The target is the endoribonuclease YbeY from Acidobacteriota. Its binding site combines hydrophobic side chains from a helix and several strands with a long loop rich in charged residues.

Target sequence: MSRNVVEVINRQRRRSMDCAYWRRFAERALDAIGLEGAVATVVFVSDRTIKRLNRQFRGRDAATDVLSFPMAEDPVDRRPEEPLGDVVVSVERAAEQAAEHGLSFEREVAQLILHGLLHLCGYDHETDDGEMNRLELRLRRRLRV

Starting sequence of the 63-residue minibinder: MKFKLLKKQGKYFVVRVTDDDGNSIDVRALRYSSGKVNFSPILALYYDELDLPKELKEFVKNA

Co-folded model of the target and the binder:
Amino acid sequence: MSRNVVEVINRQRRRSMDCAYWRRFAERALDAIGLEGAVATVVFVSDRTIKRLNRQFRGRDAATDVLSFPMAEDPVDRRPEEPLGDVVVSVERAAEQAAEHGLSFEREVAQLILHGLLHLCGYDHETDDGEMNRLELRLRRRLRV
Amino acid sequence: MKFKLLKKQGKYFVVRVTDDDGNSIDVRALRYSSGKVNFSPILALYYDELDLPKELKEFVKNA
């Protein structure tokens, strides 16, 4: 059984982030999703940076809380040895949303990472059956986030 | 700026990019049979408007 591996990179200084803690959480999240031997990167950034990425790669001139960048152009073409991709989280948006949601900062960040990892795996709620929402909620209970 | 090939497996590449200050990042890329090279957008976190993707593309194409 191949373990899942996540690299965590902190690219902002507005808030202290324990990268080892988030690496372990993200690896546990991939385990809970049911992946083996997957590789992913989680990056913590500022609002300014994520807005720039959103505009540059998605053509959207808006801040957002999380962006997911699958490695393969077409997810069906991904090979097992290839990484899933990158999840980019705005720490400032996470802090604001935690306050709005009545959650701790840590729980909000965990939810954003899980959501982003699910998108890297190809889950998308473009269909209207609610399946991704149920999966995400089940995983949050399992991960206690 | 230095490039070091860390991994080549099928179309998948990992390249260590070291800037002039000695800071490094490992960049993941796919090289398709068409010659197109697709990079993780993580590069945009480090090198905003530089020609880095061009130099790195050439390195991967020739690797």

All structures and binding outcomes here come from prediction, and none has been measured. In the starting complex, the binder's strands lie against the target loop running from Met71 to Pro83, while its first helix meets target Arg11, Val43, Arg52, Leu53, Phe57 and Phe69. Each variant is built on and compared with the parent sequence, meaning the best design up to that point.

Our model suggests that valine in place of binder Lys11 hinders recognition of the target. The lysine sits in a loop and forms a salt bridge with target Glu82, which valine cannot do. No reliable complex is predicted, plausibly for want of that pairing, and lysine stays.

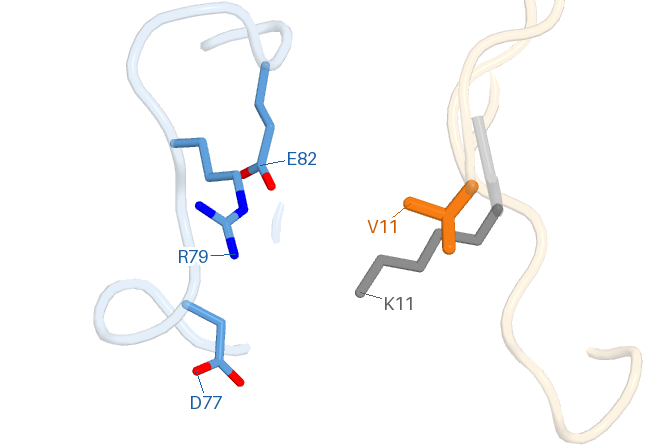
Valine (orange) in place of binder Lys11 (gray), with target Asp77, Arg79 and Glu82 in blue. Here and below, any dashes link polar atoms that lie close in one sampled model; the text goes by what most predictions agree on, which may be fewer bonds.

In our computational screen, valine in place of Ala29 is predicted to leave binding about the same. Either side chain at this position in the binder's third strand only grazes target Met71. Binder Tyr32 and Lys36 gain contacts with target Glu73 to no evident benefit, and alanine is kept.

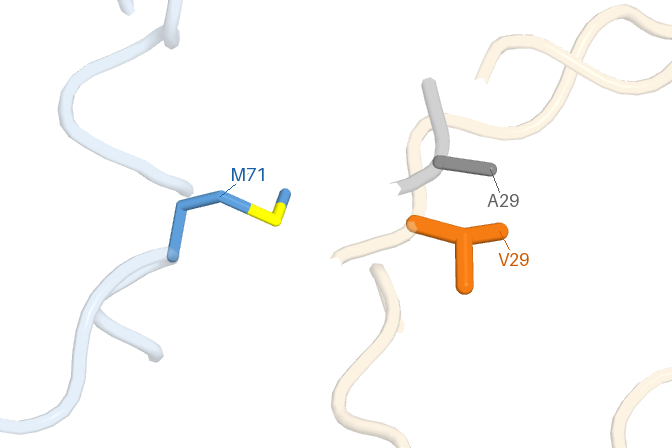
Valine in place of binder Ala29, with target Met71.

In comparison to the parent sequence, the binder carrying arginine in place of Ala29 shows a predicted loss of affinity. There is no dependable bound structure to inspect. Since valine is tolerated, the length or charge of arginine may be the difficulty. The mutation is dropped.

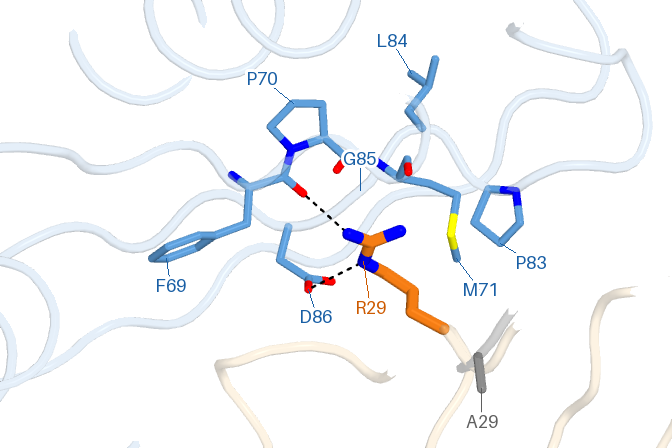
Arginine in place of binder Ala29, with target Phe69, Met71, Pro83 and Asp86.

With phenylalanine in place of both Tyr32 and Tyr46, computed affinity decreases. In the parent, Tyr32 of the third strand lightly brushes target Glu73, and Tyr46 of the first helix rests on target Arg11. Each mutation removes only a hydroxyl, yet the binder can no longer be placed with confidence. Neither can be blamed individually, and both tyrosines remain.

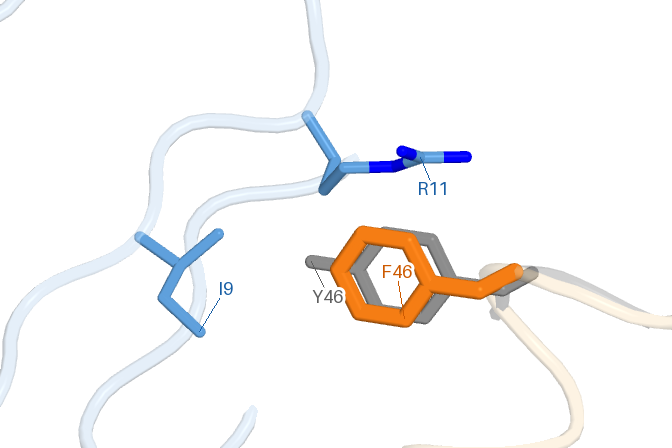
Phenylalanine in place of binder Tyr46, with target Ile9 and Arg11.

Our model suggests that phenylalanine in place of Leu30 impairs recognition. The leucine projects from the third strand onto target Met71 and Glu82, whereas the variant has no well-defined binding mode. A rigid ring may suit this loop less well than a smaller aliphatic group, and leucine is retained.

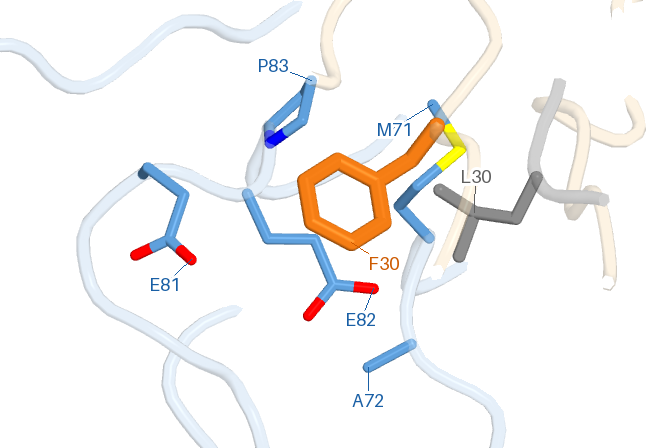
Phenylalanine in place of binder Leu30, with target Met71, Ala72 and Glu82.

In our screen, leucine in place of Phe39 is predicted to strengthen binding greatly. Direct contacts do not explain this, as both residues at this fourth-strand position scarcely reach target Met71. Elsewhere, binder Tyr32 now packs against target Glu73 and hydrogen bonds to its backbone, binder Pro41 meets target Asp86, and binder Ile42 leaves target Val43. The smaller side chain may let the binder settle differently. This variant becomes the parent sequence.

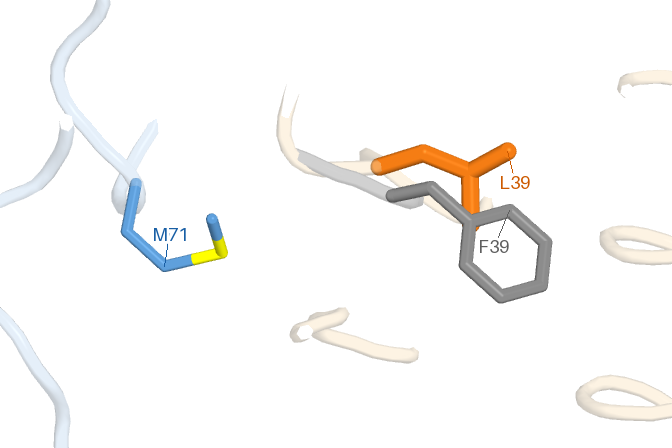
Leucine in place of binder Phe39, with target Met71.

Compared with that parent, the binder carrying valine in place of Pro41 shows a gain in predicted affinity. The proline, in the first helix, lies against target Phe57, Phe69 and Asp86. Valine keeps these contacts, reaches target Leu53 and makes a backbone hydrogen bond to Asp86, while binder Tyr32 gains contacts with target Met71 and Ala72. Unlike proline, valine has a backbone NH to donate, which probably contributes along with the wider hydrophobic contact. Val41 is carried forward.

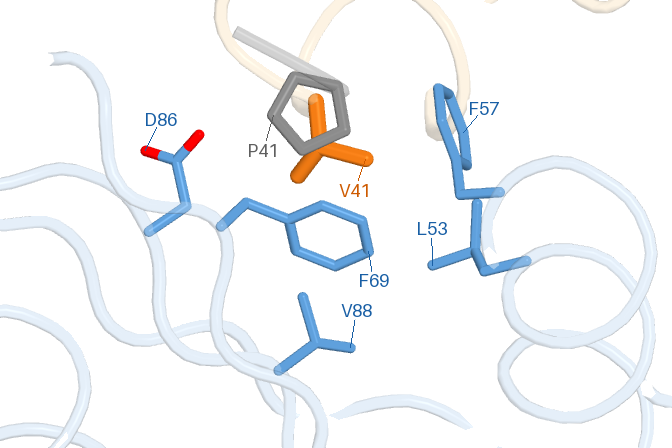
Valine in place of binder Pro41, with target Leu53, Phe57, Phe69 and Asp86.

With tryptophan in place of Leu45, modelled affinity falls sharply. The leucine, also in the first helix, nestles against target Val43 and Leu53 and makes a backbone hydrogen bond to target Arg11. Tryptophan gives up these interactions and lies against target Arg11 and Thr49, suggesting that it is too large for the hydrophobic patch. Binder Tyr32 and Asn38 also lose hydrogen bonds to the target backbone. The parent is unchanged.

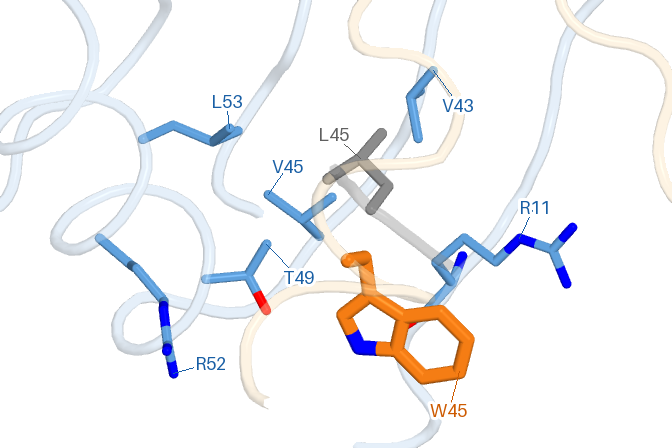
Tryptophan in place of binder Leu45, with target Arg11, Val43, Thr49 and Leu53.

Our model suggests that glutamate in place of Arg28, together with phenylalanine in place of Leu30, hinders recognition. In the third strand, Arg28 forms a salt bridge with target Glu7 and touches target Pro83. Glutamate keeps only the latter contact and brings a negative charge near target Asp86. Phe30 stays on target Met71 but trades Glu82 for Ala72 and Asp77. Repulsion may contribute, although Phe30 alone is already unfavorable in the starting sequence. Neither mutation is kept.

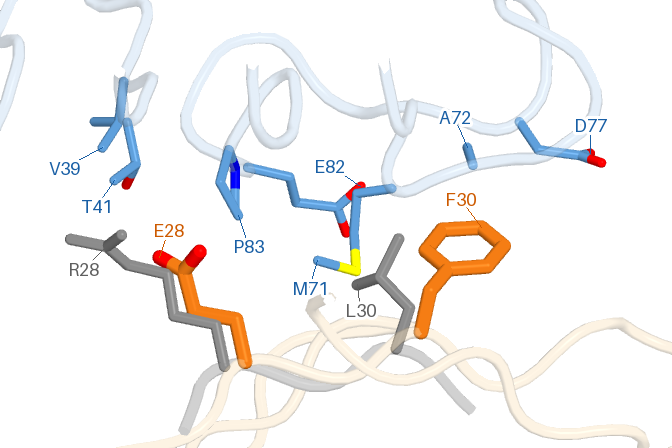
Glutamate and phenylalanine in place of binder Arg28 and Leu30, with target Met71, Ala72, Asp77, Glu82 and Pro83.

In our screen, histidine in place of Gln9 is predicted to make little difference to binding. The glutamine, in the first strand, leans on target Glu81, which histidine hardly reaches. Binder Leu30 gains contact with target Pro83 as binder Tyr32 loses target Ala72. The glutamine's contact appears to matter little, and the parent stands.

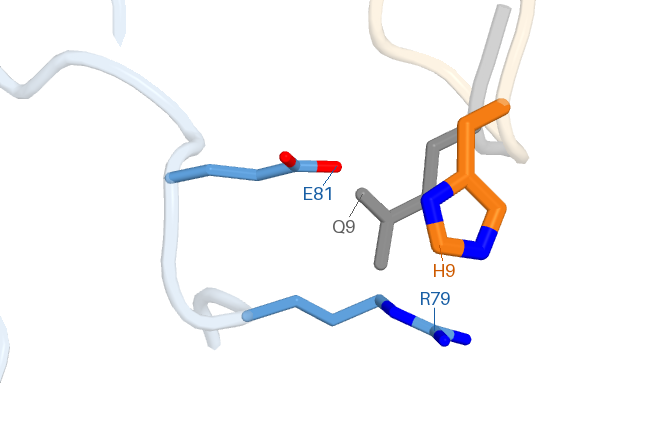
Histidine in place of binder Gln9, with target Arg79 and Glu81.

Relative to the parent sequence, the binder carrying threonine in place of Ala44 shows essentially no change in predicted affinity. This first-helix alanine touches target Phe57 and hydrogen bonds through its backbone to target Arg52. Threonine only skims those residues and the nearby Leu53 and Gln56. The contacts do not show why this loosening is tolerated. Alanine remains.

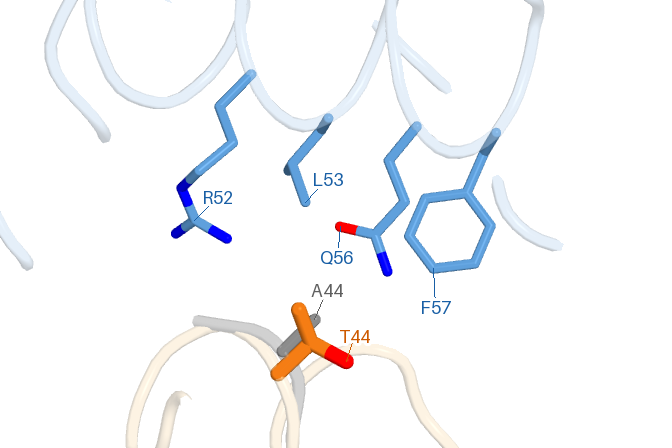
Threonine in place of binder Ala44, with target Arg52, Leu53, Gln56 and Phe57.

With methionine in place of Tyr32, computed affinity roughly matches that of the parent. The tyrosine hydrogen bonds to the backbone of target Met71 and covers Ala72 and Glu73, while methionine keeps only the Glu73 contact. Amid other shifts, binder Lys36 also packs against that glutamate. An aromatic ring seems unnecessary here in this parent, but with nothing gained, tyrosine stays.

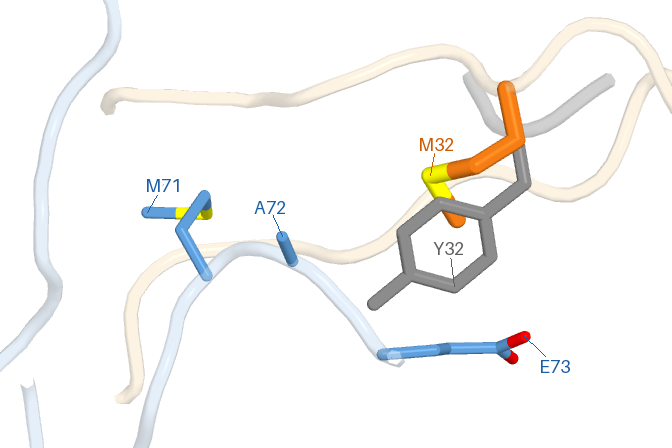
Methionine in place of binder Tyr32, with target Met71, Ala72 and Glu73.

Our model suggests that proline in place of Arg28 enhances recognition. The contacts offer little explanation: the salt bridge with target Glu7 disappears, and proline makes only glancing contact with target Met71 and Pro83. Binder Tyr32 and Asn38 lose hydrogen bonds to the target backbone, although Lys36 gains packing against target Glu73. Proline may restrain the strand in a useful shape. Pro28 joins the parent sequence.

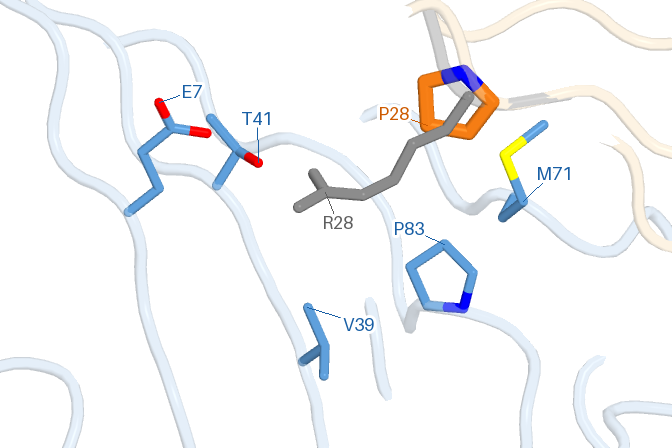
Proline in place of binder Arg28, with target Glu7, Met71 and Pro83.

In our screen, tryptophan in place of Ile42 is predicted to weaken binding severely. From the first helix, isoleucine only just reaches target Ile9 and Asp86, while tryptophan presses against both, as well as Thr41 and Val43. However, binder Ser40 loses its hydrogen bond to target Asp86, and binder Ala44 parts from target Phe57. The bulky ring probably makes its contacts by displacing the helix, and it is not adopted.

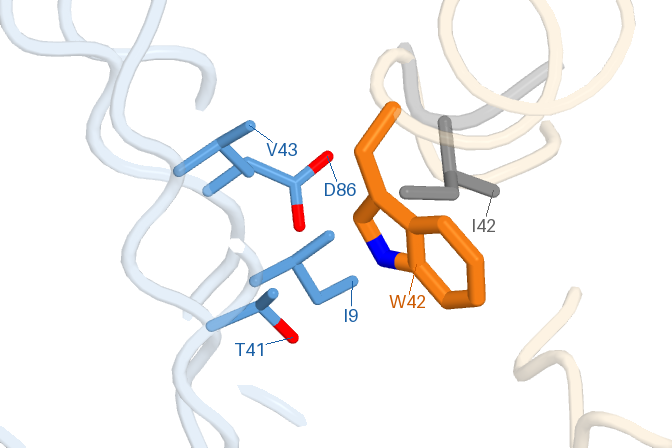
Tryptophan in place of binder Ile42, with target Ile9, Thr41, Val43 and Asp86.

In comparison to the parent sequence, the binder carrying lysine in place of Tyr12 shows a large loss of predicted affinity. The tyrosine, in the second strand, lies across target Glu81, Glu82 and Pro83, and with lysine no trustworthy complex emerges. A positive charge apparently cannot replace the broad ring surface, even beside acidic residues. Tyrosine is kept.

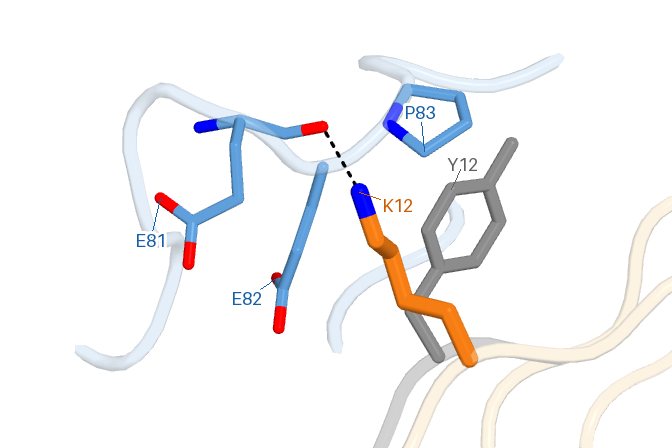
Lysine in place of binder Tyr12, with target Glu81, Glu82 and Pro83.

With methionine in place of Lys11, modelled affinity decreases. In this parent, the lysine packs and forms a salt bridge with target Glu82, and also hydrogen bonds to the backbone of target Asp77. Methionine is left in marginal contact with Glu82, and binder Tyr12 slips off target Glu81. Because methionine is close to lysine in length, this result and the earlier valine point to the missing charged group. The mutation is discarded.

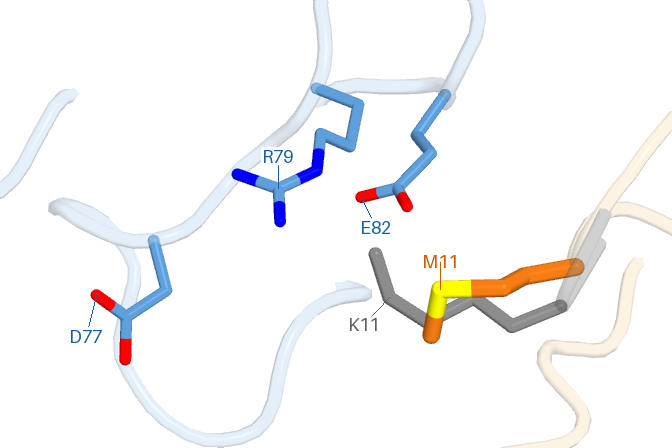
Methionine in place of binder Lys11, with target Asp77, Arg79 and Glu82.

Our model suggests that arginine in place of Lys11, combined with isoleucine in place of Leu45, enhances recognition. The new arginine preserves the interactions with target Asp77 and Glu82 and lies against target Arg79 despite their like charges. Ile45 keeps target Val43 and Leu53, adds Val88, and packs against the target's own Arg11 instead of hydrogen bonding to it. Binder Asp48 also gains packing with target Arg52. Either conservative mutation could account for the improvement, and both are carried forward.

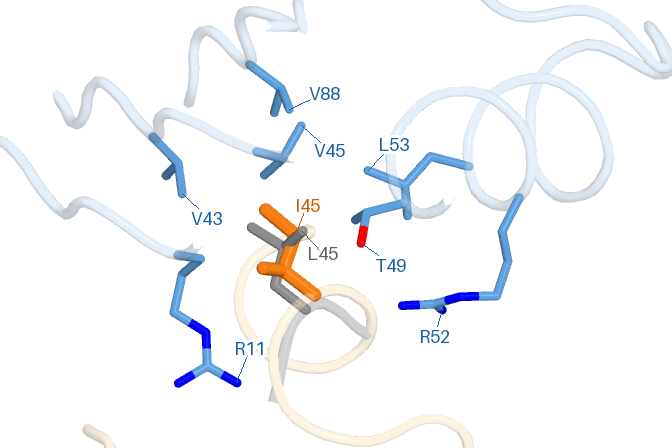
Isoleucine in place of binder Leu45, with target Arg11, Val43, Leu53 and Val88.

In our screen, glutamate in place of Asp48 is predicted to leave binding essentially unchanged. The aspartate, in a loop after the first helix, forms a salt bridge with target Arg52. The longer glutamate keeps it and also pairs with target Arg48. That addition may be offset by greater flexibility or the cost of shedding water, and aspartate is retained.

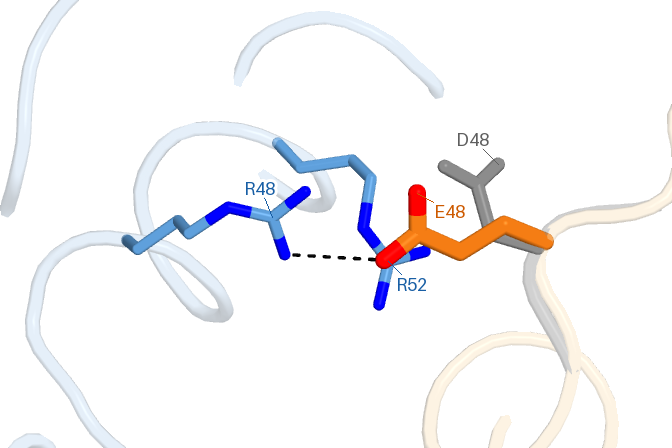
Glutamate in place of binder Asp48, with target Arg48 and Arg52.

The best design overall carries arginine in place of Lys11, proline in place of Arg28, leucine in place of Phe39, valine in place of Pro41 and isoleucine in place of Leu45. It is predicted to bind far better than the starting sequence, and its interface is modelled with confidence.

Final sequence: MKFKLLKKQGRYFVVRVTDDDGNSIDVPALRYSSGKVNLSVILAIYYDELDLPKELKEFVKNA

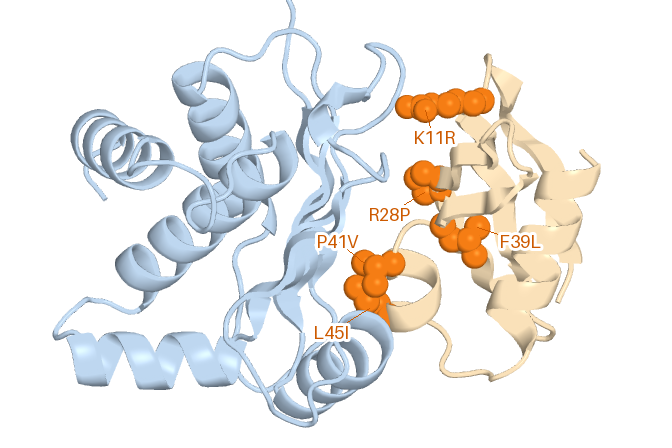
The final complex, with the target in pale blue, the binder in pale orange and the side chains that differ from the start as orange spheres.

Against the target's long loop, the predictions favor a positive side chain at binder position 11 to engage target Asp77 and Glu82, tyrosine at 12 to cover target Glu81 through Pro83, and leucine at 30 against target Met71. On the hydrophobic surface formed by target Val43, Leu53, Phe57, Phe69 and Val88, they favor modest aliphatic residues: valine at 41 and isoleucine or leucine at 45. Polar contacts border this surface, with binder Ser40 and the Val41 backbone bonding to target Asp86, and either acidic residue at 48 pairing with target Arg52.

Leucine at binder position 39 and proline at 28 are also favored despite making little direct contact, while positions 9, 29, 32 and 44 each tolerate an alternative. The predictions argue against removing the charge at 11, exchanging the ring at 12 for lysine, and placing arginine at 29 or phenylalanine at 30. They strongly disfavor tryptophan at 42 or 45, where new contacts appear to come at the expense of the existing fit.